# Mutating an antibody Fv against acyl carrier protein

The target is a bacterial acyl carrier protein.

Target sequence: MEELMEILNNLHPDVDFAGCKNLVDGKILDSFDIITIISEVAEVFDVTISAKYIVPENFNSAEALYALIQRLEDEE

Starting Fv, numbered sequentially along each chain: VH: QVQLQQWGAGLLKPSETLSLTCAVYGGSIDLRIWSWIRQPPGKGLEWIGEILVEYIIWYNPSLKSRVTMSVDTSKNQFSLKVSSVTAADTAVYFCARKADDVEALDVWGKGTTVTVSS VL: QSVLTQPPSASGTPGQRVSISCSGSSSNIGRESVWWYQQLPGTAPKLLIFDNNQRPSGVPDRFSGSKSGTSASLAISGLRSEDEADYYCAAWDRSESATVFGTGTKVTVL

Folding the sequences together gives this model.
Amino acid sequence: MEELMEILNNLHPDVDFAGCKNLVDGKILDSFDIITIISEVAEVFDVTISAKYIVPENFNSAEALYALIQRLEDEE
Amino acid sequence: QVQLQQWGAGLLKPSETLSLTCAVYGGSIDLRIWSWIRQPPGKGLEWIGEILVEYIIWYNPSLKSRVTMSVDTSKNQFSLKVSSVTAADTAVYFCARKADDVEALDVWGKGTTVTVSS
Amino acid sequence: QSVLTQPPSASGTPGQRVSISCSGSSSNIGRESVWWYQQLPGTAPKLLIFDNNQRPSGVPDRFSGSKSGTSASLAISGLRSEDEADYYCAAWDRSESATVFGTGTKVTVL
Repeated sequence: MEELMEILNNLHPDVDFAGCKNLVDGKILDSFDIITIISEVAEVFDVTISAKYIVPENFNSAEALYALIQRLEDEE
Repeated sequence: QVQLQQWGAGLLKPSETLSLTCAVYGGSIDLRIWSWIRQPPGKGLEWIGEILVEYIIWYNPSLKSRVTMSVDTSKNQFSLKVSSVTAADTAVYFCARKADDVEALDVWGKGTTVTVSS
Repeated sequence: QSVLTQPPSASGTPGQRVSISCSGSSSNIGRESVWWYQQLPGTAPKLLIFDNNQRPSGVPDRFSGSKSGTSASLAISGLRSEDEADYYCAAWDRSESATVFGTGTKVTVL
């Protein structure tokens, strides 16, 4: 979780990622942010987020994204 | 190396739905951002929207109520629909790819001319 | 909706330097990278400058970009007849969550 928060805070230091639940639906993340997050997650967690998981439900909060990462780690 | 080929109906009547498709060759559609842009005759470029894969979409706010974008990953294609067209929707429509390392549209289709009769 | 403002035209003779301004706001150029497109008559736009001042492979170094505050500029040095085209700036706008294009500048080589 701390590692994910570091990725997110480097993208947008002034966003409260811990409290936000509409990162995608509220347009806080743009298209390039999401691509960057996927790339950084692959490097930090050694987890590839395939296209089928790139949906608003998984990216609207740091909590949802972290839960996805943990699930994908367990599948490896 | 990546090439875009686009097609769709070129002549429409008012109130019809415009439907355009763009096929991606030489690369995968997955994990990339795909855009639609239009240019009315003698006018400038207008961004319509962009889609990341199937489900995360950004639309031009002025068009959002009439525009739908979608992806068919099995065919390596993405599509645009514009409902309730009028003569103001007459334009050349371009599909394009956003680069993965910079904010820029780096590959463009050749354009599809769409005319809405008055 | 936001637009980026460009002069409608610019002109020069072969060998001269032409500059095109692009004026935006704090929600777009002030926060985001600027890119530029060249559009030759009857063709799709071609990426000319990205990330404010970077050239893709194959773009001559006589094309240069710059950004200051909420404004950007494209410069064409050593103007050639093949540079006669329309030029558009572009940037992401954070307040609208949209790409915004400039109004376009027609460059004429005299």

All structures and binding effects here are computed predictions, not experimental measurements.

## 1. Heavy E103R

How does heavy E103R affect binding to the target?

Prediction: binding improves.

In CDR-H3, heavy E103 rests against target F32 but holds a negative charge near target D30. Arginine keeps the aromatic contact and forms salt bridges with target D30 and D33, so the gain probably comes from turning repulsion into attraction. This mutant replaces the starting design as the template, the best design so far, on which each new mutation is made.

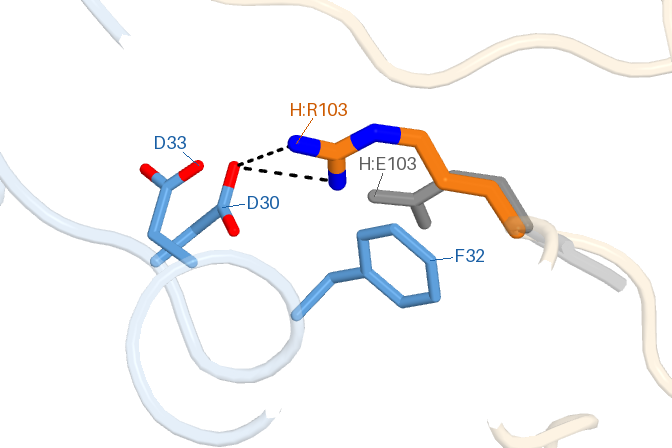
Heavy E103R with target D30, F32 and D33, showing the old side chain in gray, the new in orange and target residues in blue. Each close-up shows one of several predicted models, with close polar atoms joined by dashes; the text counts only contacts that most of the models share.

## 2. Heavy V102H

Is heavy V102H neutral as far as binding goes?

Prediction: no, it is beneficial.

Valine and histidine both merely graze target F32 from this CDR-H3 position, so the contacts do not explain the gain. Heavy H102 joins the template.

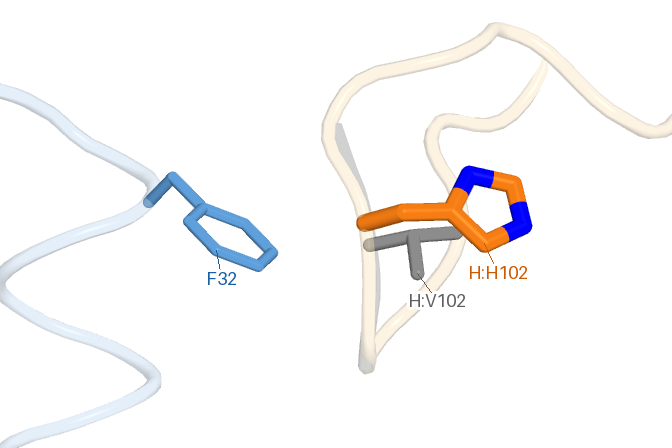
Heavy V102H beside target F32.

## 3. Heavy A99G

If heavy A99G is the only difference from the template, does binding remain the same?

Prediction: yes, about the same.

This CDR-H3 residue only brushes target F32, with or without its methyl group. Heavy Y55 loses its contact with target V55 at no evident cost. The template keeps alanine.

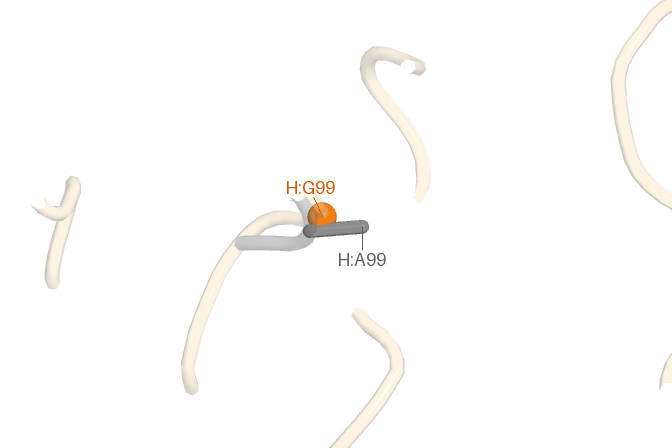
Heavy A99G, with no target residue close enough to be drawn.

## 4. Heavy I56T

What should we expect of heavy I56T relative to the template?

Prediction: binding is likely comparable.

In CDR-H2, heavy I56 lies against target I34, I54, V55 and P56. The smaller, polar threonine only skims target V24, I34 and I54. New packing of heavy L31 against target A51 and heavy L52 against target I54 may compensate. The template is unchanged.

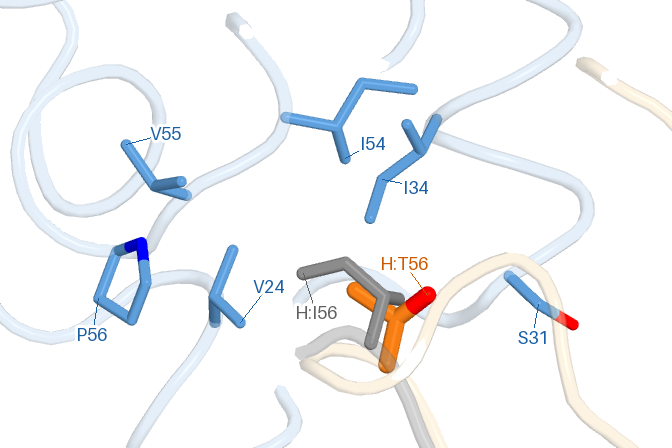
Heavy I56T among target V24, S31, I34, I54, V55 and P56.

## 5. Heavy Y55I

Would heavy Y55I make this Fv worse at binding, or better?

Prediction: neither better nor worse.

Tyrosine and isoleucine both cover target V55 and P56 from CDR-H2. This nonpolar patch appears to need neither the ring nor its hydroxyl. Tyrosine stays in the template.

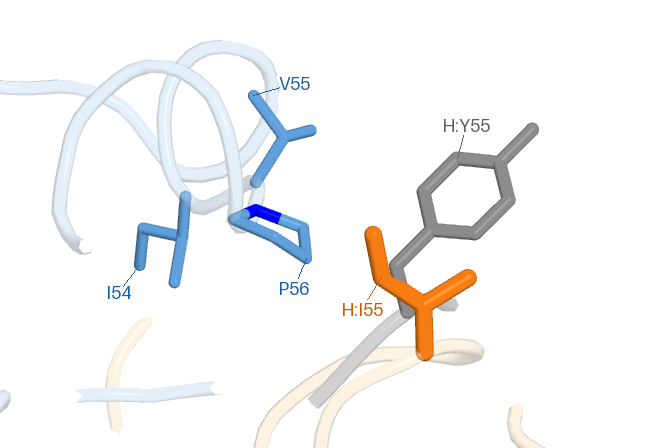
Heavy Y55I beside target I54, V55 and P56.

## 6. Light R94K

True or false: with light R94K, the Fv no longer binds as well as the template?

Prediction: false; it binds about as well.

Light R94, in CDR-L3, forms salt bridges with target D30 and D33. Lysine makes only glancing contact with those residues and with target H12 and I28. Keeping a positive charge near the acidic patch may be enough. The template retains arginine.

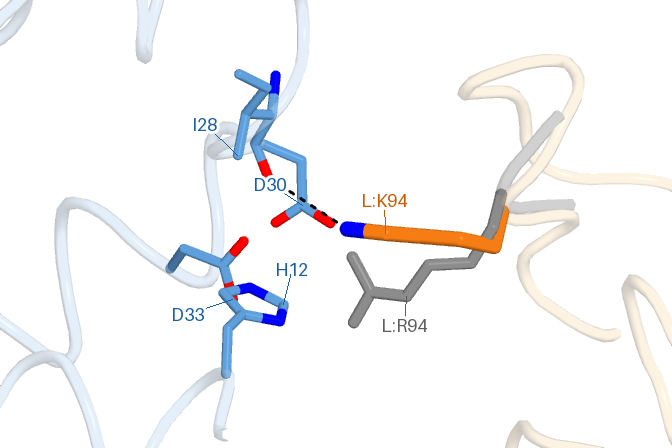
Light R94K with target H12, I28, D30 and D33.

## 7. Heavy I33N

What does heavy I33N do to binding?

Prediction: binding suffers greatly.

From CDR-H1, heavy I33 presses against S31, F32 and I35 on a target helix. Asparagine still touches target S31 and hydrogen-bonds to it, but gives up both hydrophobic partners. That bond, even with another from heavy K98 to the same serine, seems a poor substitute for nonpolar packing. The mutation is not kept.

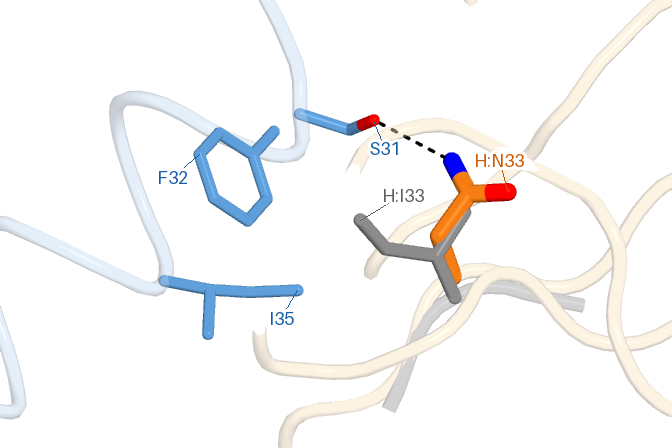
Heavy I33N with target S31, F32 and I35.

## 8. Heavy E50H

Is heavy E50H a neutral change for binding?

Prediction: no, it is detrimental.

At this CDR-H2 position, both residues hydrogen-bond to target S31, and histidine also rests against it. Heavy W58 trades its packing against that serine for a hydrogen bond and gains contact with target L29. These contacts do not clearly explain the loss, though the bulkier ring or missing negative charge may matter. Glutamate stays.

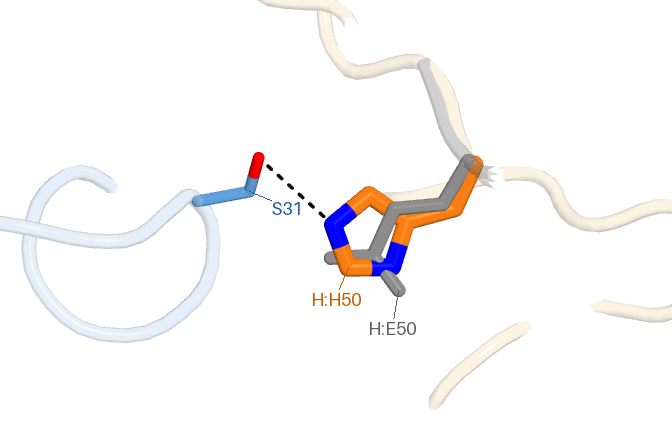
Heavy E50H beside target S31.

## 9. Heavy I56V

With heavy I56V as the only change to the template, does binding stay the same?

Prediction: yes, roughly the same.

One carbon shorter, valine keeps target I34 and gains S31, but lets go of target I54, V55 and P56. Together with the threonine mutant, this suggests that isoleucine's full reach is dispensable here. The template stands.

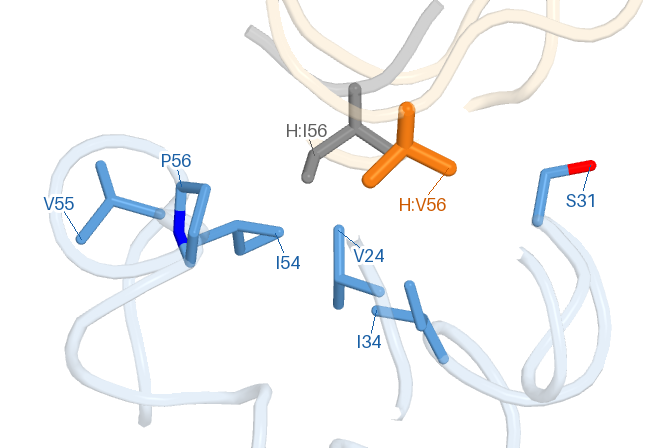
Heavy I56V among target V24, S31, I34, I54, V55 and P56.

## 10. Heavy D100S

How should heavy D100S compare with the template?

Prediction: binding is likely similar.

Aspartate and serine alike make only faint contact with target F32 and I35 from CDR-H3. The charge has no salt-bridge partner on the target, which may be why removing it matters little. The template keeps aspartate.

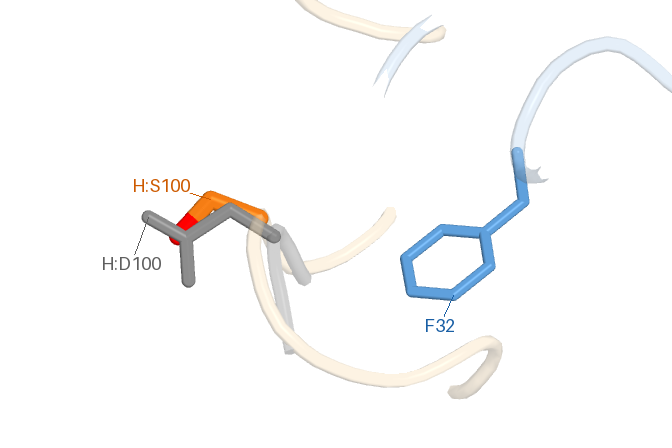
Heavy D100S near target F32.

## 11. Heavy D101N

Hypothetically, does heavy D101N weaken binding or strengthen it?

Prediction: neither.

Swapping acid for amide removes a CDR-H3 charge while preserving shape, and either side chain just brushes target F32. Heavy L31 gains contact with target A51, and heavy W58 with target L29, without apparent benefit. The mutation is not carried forward.

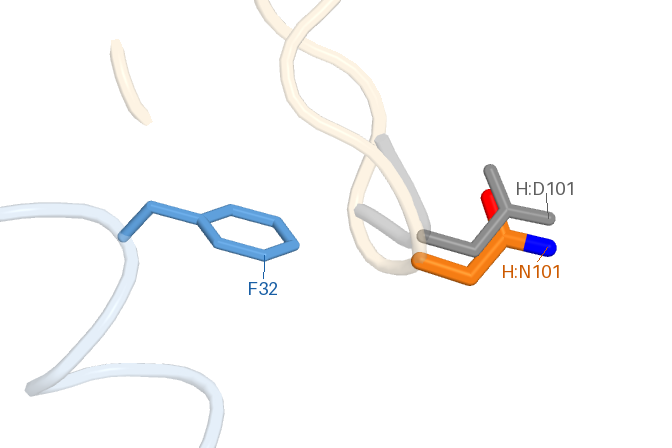
Heavy D101N near target F32.

## 12. Heavy V53G

True or false: the heavy V53G mutant binds less well than the template?

Prediction: false; it binds better.

Heavy V53, in CDR-H2, leans on target I54, whereas glycine has no lasting target contact. However, heavy L52 now meets target S31 and I54, and heavy L31 meets target A51. Less bulk or a more flexible backbone may let these neighbours settle closer. Heavy G53 enters the template.

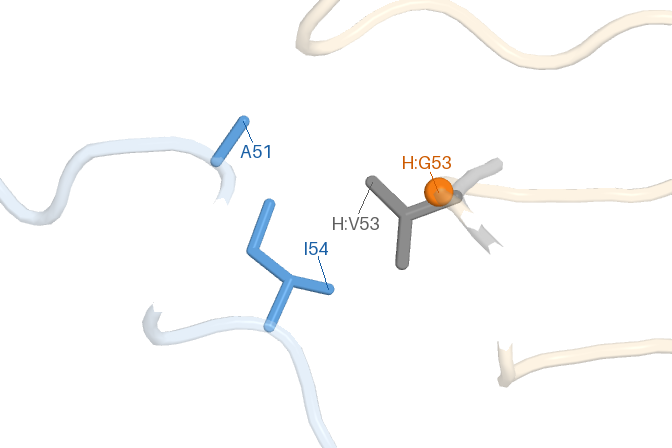
Heavy V53G with target A51 and I54.

## 13. Heavy L52N

What is the effect of heavy L52N on binding?

Prediction: binding suffers severely.

This CDR-H2 leucine nestles among target S31, I34, I35 and I54. Asparagine hydrogen-bonds to the backbone of target S31 but keeps only I35 of the three isoleucines. Heavy L31 also shifts from target A51 and I54 to I38. As at heavy position 33, an amide appears ill suited to a hydrophobic surface. Leucine stays.

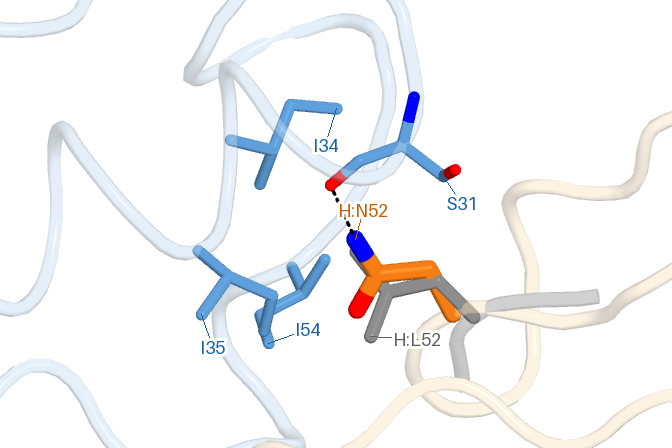
Heavy L52N with target S31, I34, I35 and I54.

## 14. Heavy W58T

Does heavy W58T count as neutral for binding?

Prediction: no, it helps.

The CDR-H2 tryptophan lies against target D30 and S31, while threonine scarcely reaches target K27 and S31. Heavy I56 gains contact with that serine, and heavy E50 loses its hydrogen bond to it. Relief of crowding is possible, but the contacts do not settle the cause. The template takes on heavy T58.

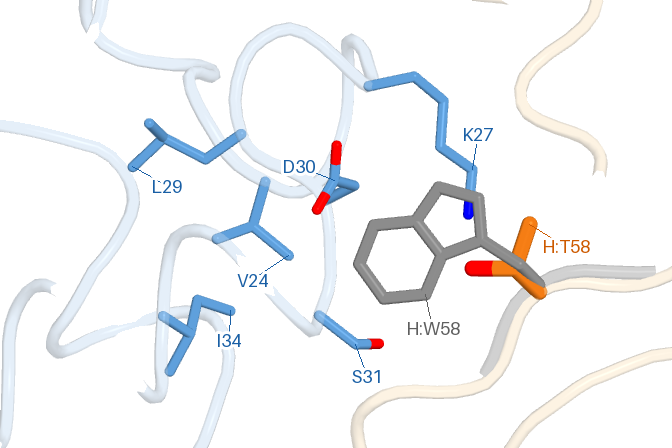
Heavy W58T among target V24, K27, L29, D30, S31 and I34.

## 15. Heavy R103E

If heavy R103E alone separates a mutant from the template, does binding remain the same?

Prediction: no, it decreases.

Glutamate preserves the contact with target F32, but forfeits the salt bridges to target D30 and D33 and again puts like charges close together. This mirrors the first mutant and supports charge as the explanation. Arginine remains in the template.

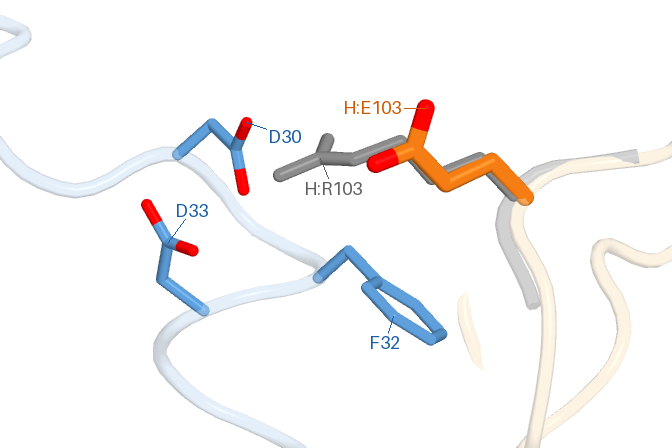
Heavy R103E with target D30, F32 and D33.

## 16. Heavy L31I

What is the expected outcome of heavy L31I relative to the template?

Prediction: likely comparable binding.

Both isomers contact target A51 and I54 from CDR-H1, and isoleucine adds target S50. Either branching pattern seems to suit this nonpolar spot. The template keeps leucine.

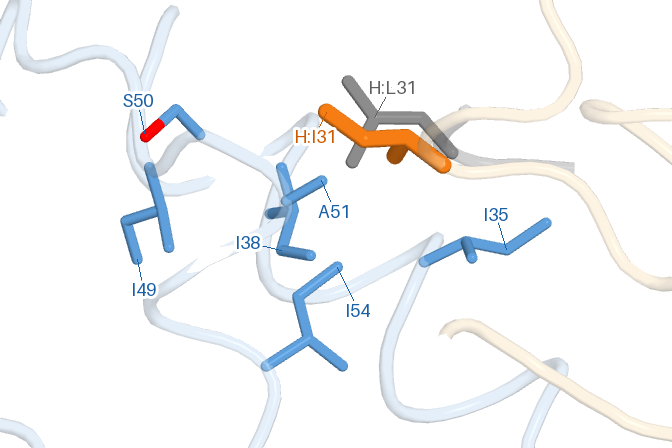
Heavy L31I among target I35, I38, I49, S50, A51 and I54.

## What does this target want from a binder?

The best design overall carries heavy V53G, W58T, V102H and E103R. It is predicted to bind far better than the start, with a confidently modelled interface.

Final sequence: VH: QVQLQQWGAGLLKPSETLSLTCAVYGGSIDLRIWSWIRQPPGKGLEWIGEILGEYIITYNPSLKSRVTMSVDTSKNQFSLKVSSVTAADTAVYFCARKADDHRALDVWGKGTTVTVSS VL: QSVLTQPPSASGTPGQRVSISCSGSSSNIGRESVWWYQQLPGTAPKLLIFDNNQRPSGVPDRFSGSKSGTSASLAISGLRSEDEADYYCAAWDRSESATVFGTGTKVTVL

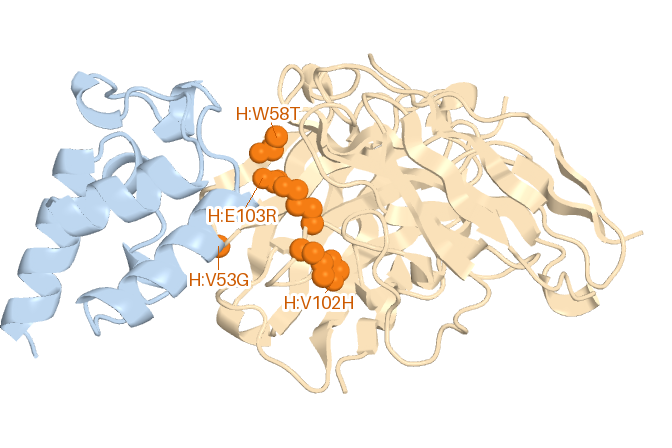
The whole final complex, with the target pale blue, the binder pale orange and side chains that differ from the start as orange spheres.

The predictions favor hydrophobic side chains at heavy positions 33 and 52, where isoleucine and leucine together cover target F32, I34, I35 and I54. They also favor positive charge facing target D30 and D33: arginine at heavy 103, and arginine or lysine at light 94.

Around this core, they prefer glycine at heavy 53 and threonine at heavy 58 to the larger originals, and histidine at heavy 102 for reasons that remain unclear. Heavy 31, 55 and 56 add packing but tolerate the substitutions tried, as do the peripheral heavy positions 99 to 101.

The predictions argue against glutamate at heavy 103, histidine at heavy 50 and, most strongly, asparagine at heavy 33 or 52, where a hydrogen bond to target S31 comes at the price of hydrophobic contact.